Designing a nanobody against a RelE/ParE family toxin

The target is a type II toxin-antitoxin system RelE/ParE family toxin from an Acidobacteriota bacterium.

Target sequence: MSYSLVYLPGAVRDLRKLPEDVAERARRGLERLARDPELGNRLAELLAGFWSYRVGDYRIMYQLRRRELLVLVVMIGHRRAIYERARGPRVSQANLSGSHARPSSPGGAM

Starting nanobody, numbered sequentially along the chain: QVQLVESGGGLVQAGGSLRLSCAASGSISNYLAMGWYRQAPGKQRELVAAITIVGSIKYADSVKGRFTLSRDNAKNTVYLQMNSLKPEDTAVYYCNVGFEDNYWGQGTQVTVSS

Predicted complex (target, then binder):
Amino acid sequence: MSYSLVYLPGAVRDLRKLPEDVAERARRGLERLARDPELGNRLAELLAGFWSYRVGDYRIMYQLRRRELLVLVVMIGHRRAIYERARGPRVSQANLSGSHARPSSPGGAM
Amino acid sequence: QVQLVESGGGLVQAGGSLRLSCAASGSISNYLAMGWYRQAPGKQRELVAAITIVGSIKYADSVKGRFTLSRDNAKNTVYLQMNSLKPEDTAVYYCNVGFEDNYWGQGTQVTVSS
């Protein structure tokens, strides 16, 4: 059964900003997601209800609305930019040295 | 870089109000979700309130009707208005933002005295 792709305006802008080779791969990935939306990874906790699909160093972020047969694409972003933005001293895992209990987080600051 | 600056915590008497703020470097529209968690001593961290990129808002049952989450896109800031505070609201409150991974603030103490 094939799902319809719907895009938030920000996701359309994200797609237009991709390098040409990445944009082509992303469009192919989106076609695969329309046929099999569970190819991505389900996110948890604060991000529960969202999915992530890998396209090289980029991620397609989406919601899967099964009853409506929709894949709602909410964002497309570069993994490296996210990691660089996450390196500030505000990360809870830096607090393990005597301040606060914190959740597990992936590899921390990379 | 994502840098979260939390403010607005402090000591307040029961029945009082506080407003927490969390300023994120970069656009709030670049995150899938943003919210607040809290952790009291000896207890597990719990979600207080969250808002997602699609506009949905969730509150913990224990704060529903008393706390209001809002955001100000012009200031890249998310607020938690906490009214009718009770001693059981005493905790460290953490700002949390997420894209694929979650990013946490350093926490701000809220203490509600009888």

All structures and changes in binding described here are predictions, not measurements.

Are T to D at position 52 and I to W at position 53 expected to increase the binder's affinity? Both original CDR2 residues rest on target F50, and I53 also meets target V74. No, a decrease is expected, and the starting design remains the parent, the best design so far. No reliable pose emerges. A charge and a bulky ring may suit this nonpolar patch poorly, though their effects cannot be separated.

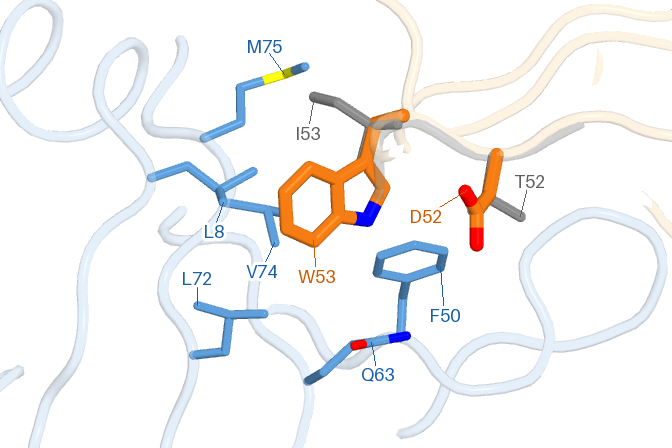
T to D at position 52 and I to W at position 53 are overlaid on the parent's pose, with old side chains gray, new ones orange and target residues, including F50 and V74, blue. Here and below, any dashes link polar atoms that lie close in one sampled model; the text goes by what most predictions agree on, which may be fewer bonds.

If the binder carried Y to N at position 31 and L to F at position 32, would its predicted binding get stronger? In CDR1, Y31 grazes target M75, while L32 sits against target L47, F50 and M61. No, it would weaken greatly in the model. The variant cannot be placed with confidence; perhaps phenylalanine is too large for the space leucine fills.

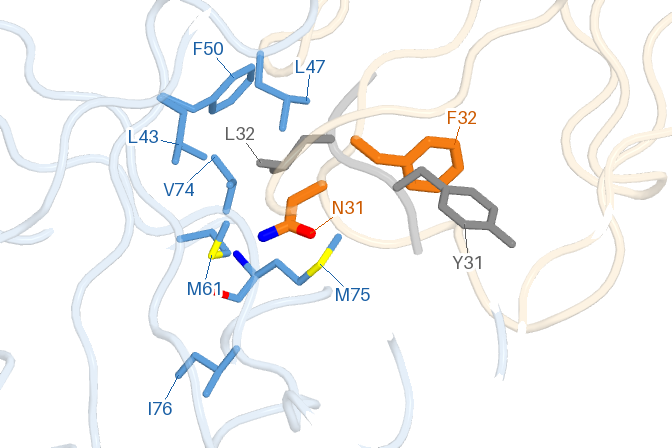
Y to N at position 31 and L to F at position 32 are overlaid on the parent's pose near target L47, F50, M61 and M75.

Does I to T at position 53, the binder residue lying on target F50 and V74, help or hurt? It hurts predicted binding, and the pose becomes uncertain. Threonine is smaller and more polar than isoleucine, so it probably covers these hydrophobic side chains less well.

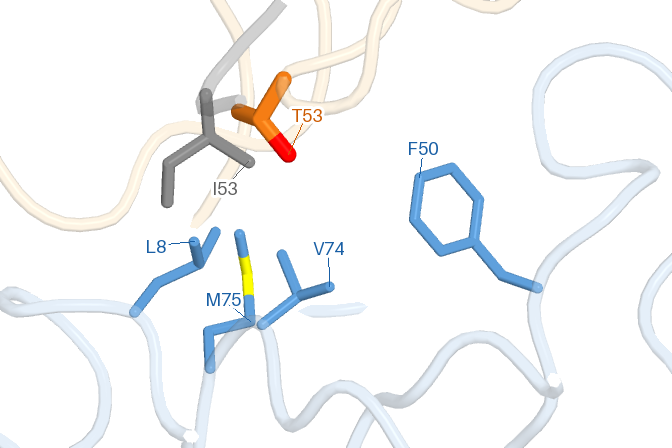
I to T at position 53 appears beside target L8, F50, V74 and M75.

Is A to L at position 33, where CDR1 meets target L46, expected to increase affinity? No, a decrease is expected. There is no dependable pose to inspect, but alanine's methyl group may be about all that fits so close to the target's leucine.

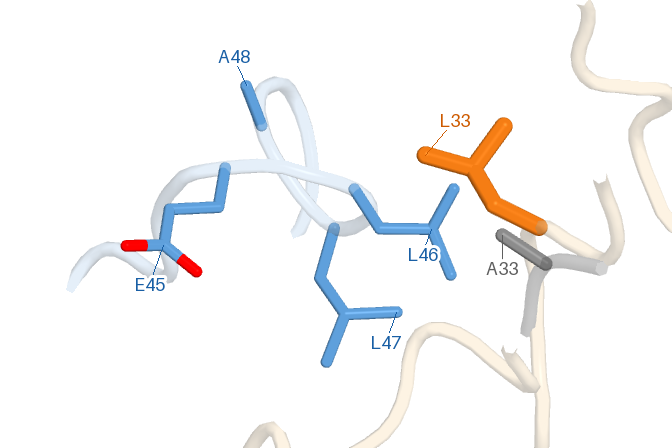
A to L at position 33 is overlaid on the parent's pose beside target E45 through A48.

If the binder carried K to R at position 58, a CDR2 site with no consistent target contact, would binding get stronger? Yes, it is predicted to strengthen, and this variant becomes the parent. Binder R58 hydrogen-bonds to the backbone of target E45 and L46, the pose shifts, and binder Y37 gains a hydrogen bond to E45. Since lysine is also positive, the likely advantage is arginine's longer reach and broad array of hydrogen-bond donors.

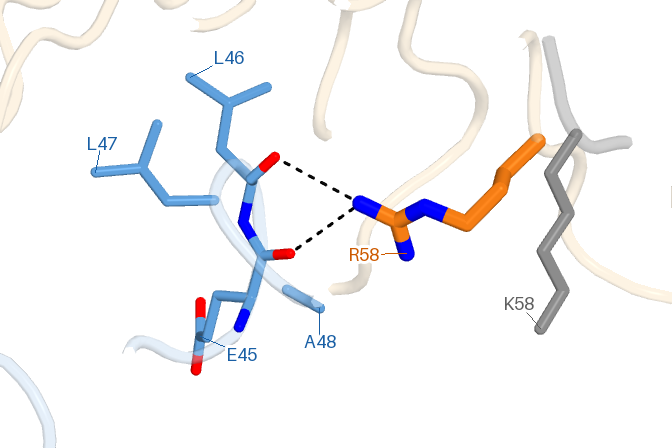
K to R at position 58 appears with target E45, L46, L47 and A48.

Do L to V at position 32 and D to Y at position 101 help or hurt? Binder L32 now touches target L47, F50, M61, V74 and M75, and D101 in CDR3 touches target A86. They help predicted binding, and both are carried forward. In an adjusted pose, V32 keeps those neighbors except V74, Y101 lies against target Y83, and binder F99 reaches target R59. Either a less crowded fit or the aromatic pairing could be responsible.

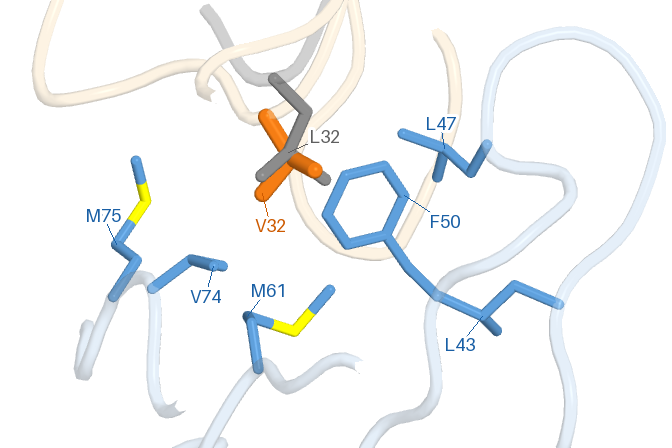
L to V at position 32 is shown among target L47, F50, M61, V74 and M75.

Are V to L at position 32 and F to N at position 99 expected to increase affinity? Binder V32 contacts target L47, F50, M61 and M75, while F99 in CDR3 covers target R59, M61, M75 and G77. No, little change is expected, so the parent stays. The binder shifts, L32 regains target V74, and N99 only brushes target L47, M75 and I82. The edits may each matter little, or they may cancel.

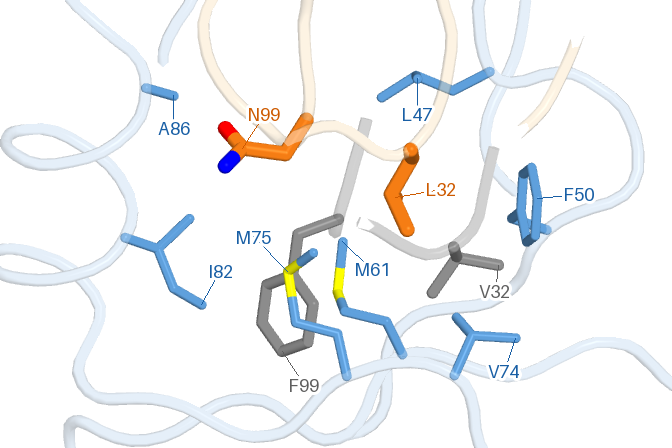
V to L at position 32 and F to N at position 99 appear with target L47, F50, M61, M75 and I82.

If the binder carried A to G at position 50 and N to F at position 96, would binding get stronger? Both face target L46, binder A50 lightly and N96 more closely. No, it is predicted to weaken sharply. F96 still meets L46, G50 still grazes it, and binder R58 now leans on it. However, the pose moves: binder Y37 loses its packing and backbone hydrogen bond with L46, and binder I53 leaves target L8. The added ring may crowd Y37 away from this loop.

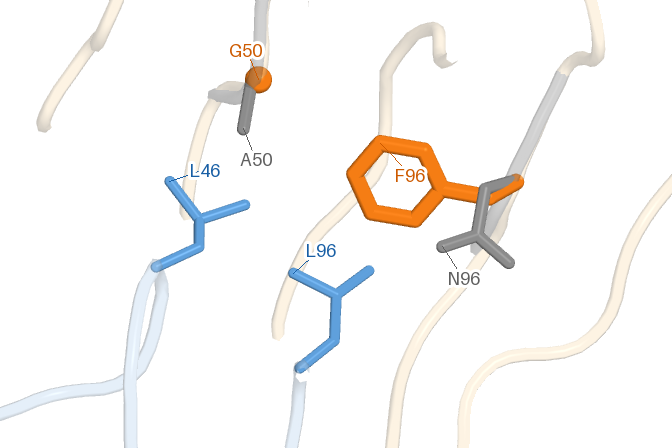
A to G at position 50 and N to F at position 96 appear near target L46 and L96, with the parent overlaid on the new pose.

Do V to F at position 54 and Y to W at position 101 help or hurt? Binder V54 skims target L8, F50, Q63, L72 and V74, and Y101 rests on target Y83. They hurt predicted binding badly. F54 presses on target F50, Q63, L72 and V74, W101 meets target A81 and I82, and binder L47 and A50 settle against the loop around target L46. Yet in this altered pose binder I53 loses target L8, F50 and V74, suggesting that the new contacts displace more useful ones.

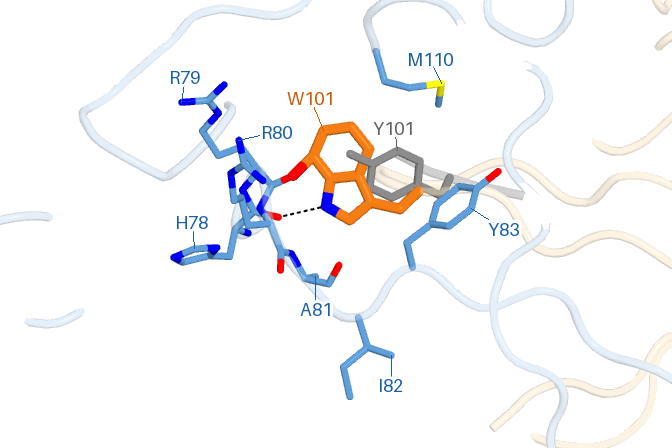
Y to W at position 101 is shown with target H78 through Y83 and M110.

Is F to N at position 99, on its own, expected to increase affinity? The parent's ring spans target R59, M61, M75 and G77. Yes, an increase is expected, and this is the new parent. N99 settles against target M75 and I82 as the binder repositions. The reduced contact does not itself explain the gain, though removing the ring may allow better seating. The earlier variant combining N99 with L32 only matches the same parent, which points to valine as the better choice at position 32.

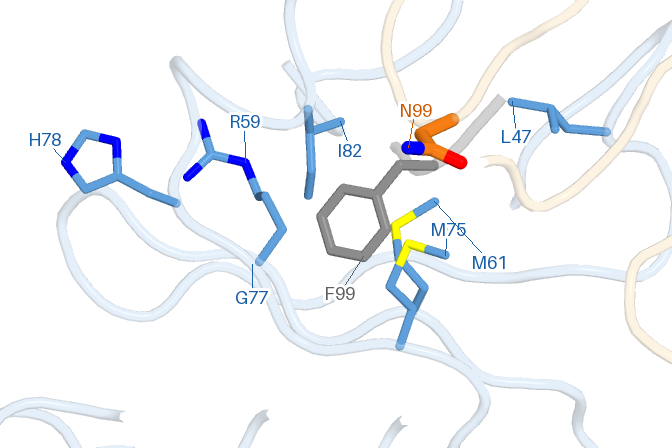
F to N at position 99 appears among target R59, M61, M75, G77 and I82.

If the binder carried R to Q at position 58 and G to R at position 98, would binding get stronger? R58 hydrogen-bonds to the backbone of target E45 and L46, and G98 lightly touches target L46 and L47. No, it is predicted to become much weaker, with no trustworthy pose. Glutamine may fall short of the backbone, and arginine may find no room where glycine sits.

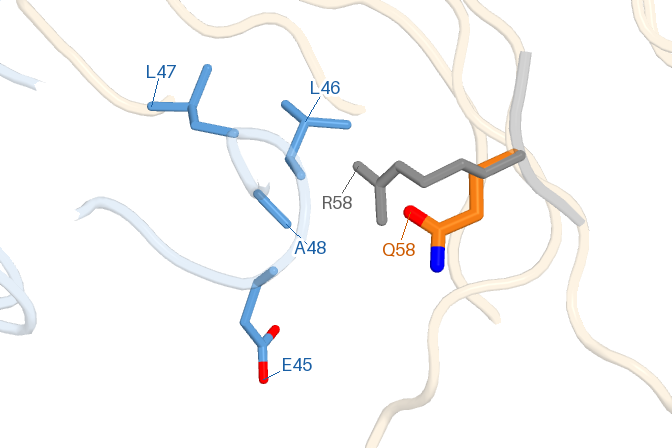
R to Q at position 58 is overlaid on the parent's pose beside target E45 through A48.

Does N to L at position 30, a CDR1 site in only faint contact with target M75, help or hurt? It hurts predicted binding severely and leaves the placement unresolved. So faint a contact does not explain the loss. Asparagine can adopt backbone shapes that leucine disfavors, so it may support the CDR1 loop itself.

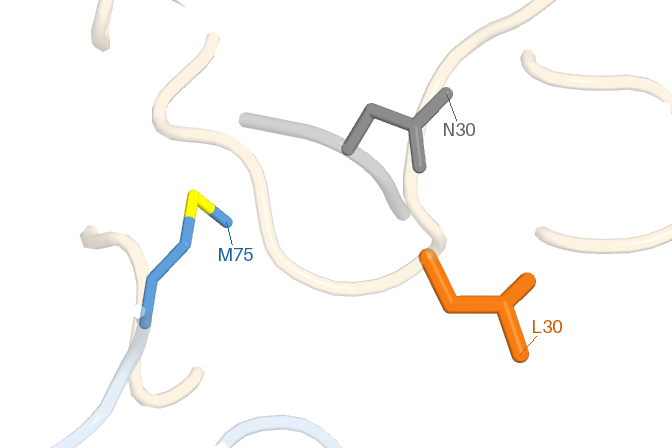
N to L at position 30 is overlaid on the parent's pose near target M75.

Are I to T at position 53 and Y to R at position 101 expected to increase affinity? Binder I53 lies on target L8, F50 and V74, and Y101 on target Y83 and P103. No, a large decrease is expected, and no convincing pose is found. Threonine is already unfavorable alone in the starting design, and arginine might add repulsion from target R79 and R80.

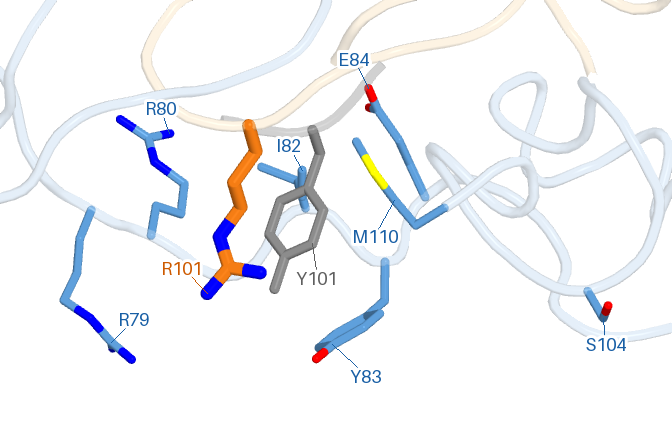
Y to R at position 101 appears with target R79, R80, I82, Y83 and E84.

If the binder carried E to Q at position 100 and Y to H at position 101, would binding get stronger? E100 forms a salt bridge with target R59, and Y101 touches target Y83 and P103. Yes, predicted binding strengthens, and both edits join the parent. Q100 meets target G77 and hydrogen-bonds to the backbone of target H78, while H101 lies against target R79 and R80 and hydrogen-bonds to the R79 backbone. Together these may outweigh the lost salt bridge and the contact between binder V54 and target F50, which slips away as the pose changes.

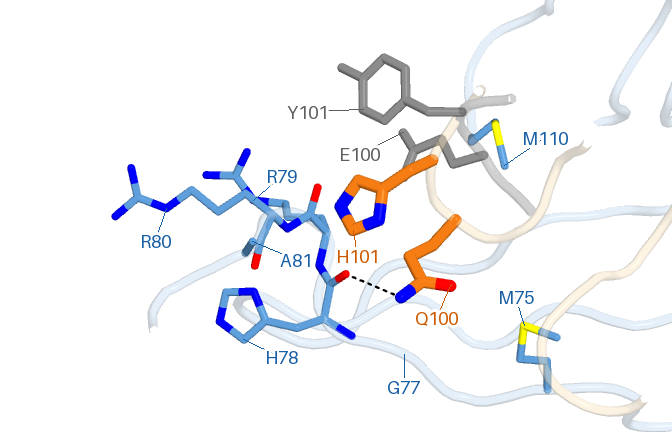
E to Q at position 100 and Y to H at position 101 appear beside target G77, H78, R79 and R80.

Do V to L at position 32 and N to F at position 99 help or hurt this parent? Binder V32 touches target L47, F50, M61, V74 and M75, and N99 touches M75. They hurt predicted binding greatly. L32 keeps the same partners, F99 spreads over target R59, M61, M75, G77 and M110, and binder L47 gains target L46. But the pose shifts, parting binder I53, Q100 and H101 from target V74, G77 and R80, respectively. The added bulk probably disturbs the fit of both CDR2 and CDR3.

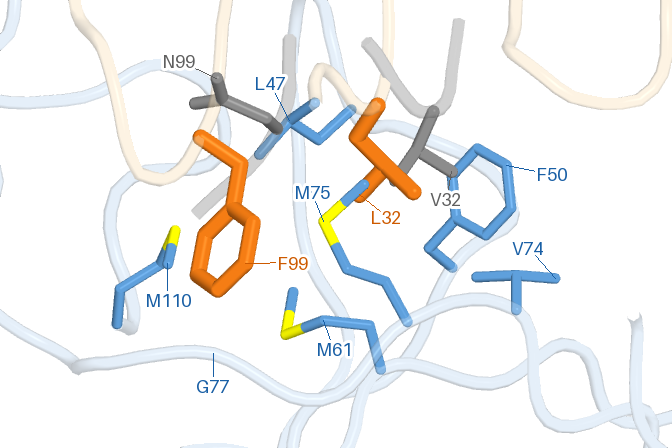
V to L at position 32 and N to F at position 99 appear among target L47, F50, M61, M75 and G77.

Is H to W at position 101 expected to increase affinity? The binder's histidine rests on target R79 and R80 and hydrogen-bonds to the R79 backbone. No, a decrease is expected. In a shifted pose, tryptophan still touches both arginines but lacks the hydrogen bond, suggesting that a well-placed polar group matters more here than ring area.

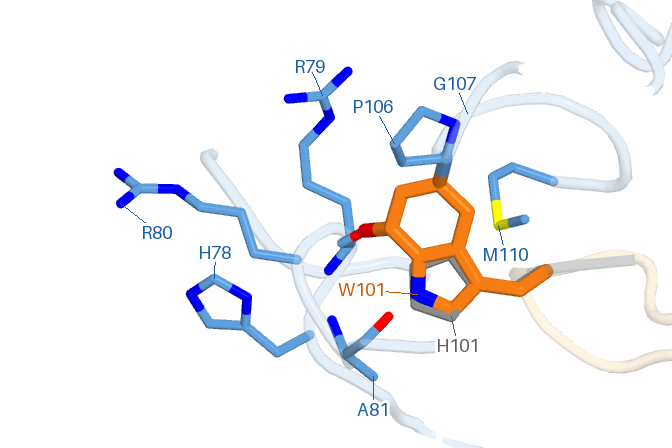
H to W at position 101 appears near target H78 through A81, with the parent overlaid on the new pose.

If the binder carried V to Y at position 54 and R to E at position 58, would binding get stronger? V54 skims target F50, Q63, R65, L72 and V74, while R58 bonds to the backbone of target E45 and L46. No, it is predicted to weaken greatly, and the pose is unreliable. Glutamate cannot donate arginine's hydrogen bonds and may repel target E45, while tyrosine may crowd CDR2.

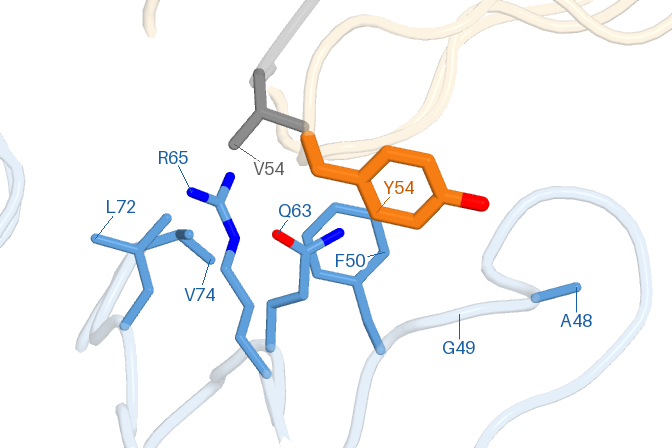
V to Y at position 54 is overlaid on the parent's pose near target F50, Q63, R65, L72 and V74.

The best design overall carries L to V at position 32, K to R at position 58, F to N at position 99, E to Q at position 100 and D to H at position 101. It is predicted to bind far better than the start, with a confidently modelled interface.

Final sequence: QVQLVESGGGLVQAGGSLRLSCAASGSISNYVAMGWYRQAPGKQRELVAAITIVGSIRYADSVKGRFTLSRDNAKNTVYLQMNSLKPEDTAVYYCNVGNQHNYWGQGTQVTVSS

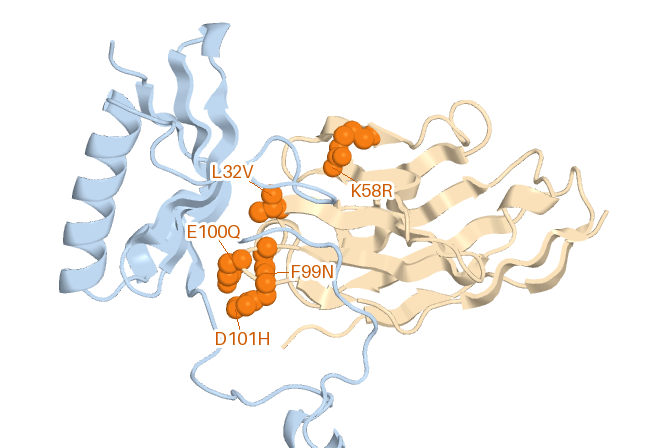
The whole final complex shows the target in pale blue and the binder in pale orange, with side chains that differ from the start as orange spheres.

Against this target, the predictions favor modest hydrophobic side chains combined with hydrogen bonds to loop backbone. The target's nonpolar patch of L8, L47, F50, M61, V74 and M75 suits binder V32 and I53, with T52 alongside. The target loop at E45 and L46 suits long hydrogen-bond donors, binder R58 and framework Y37, with compact A33 and N96 beside the leucine. Target M75 through R80 suits a polar CDR3: a small N99, followed by Q100 and H101 bonding to backbone. Binder framework R45 adds a hydrogen bond to the backbone of target S104.

The predictions disfavor leucine at binder positions 30 and 33, threonine at 53, phenylalanine at 99 and tryptophan at 101. Large side chains at 32, 53, 54, 96 and 98, aspartate at 52, and glutamine or glutamate at 58 also fare poorly, though that evidence comes from paired edits. Above all, the predictions argue against bulk that adds local contact at the expense of the contacts made by binder Y37, I53 or H101.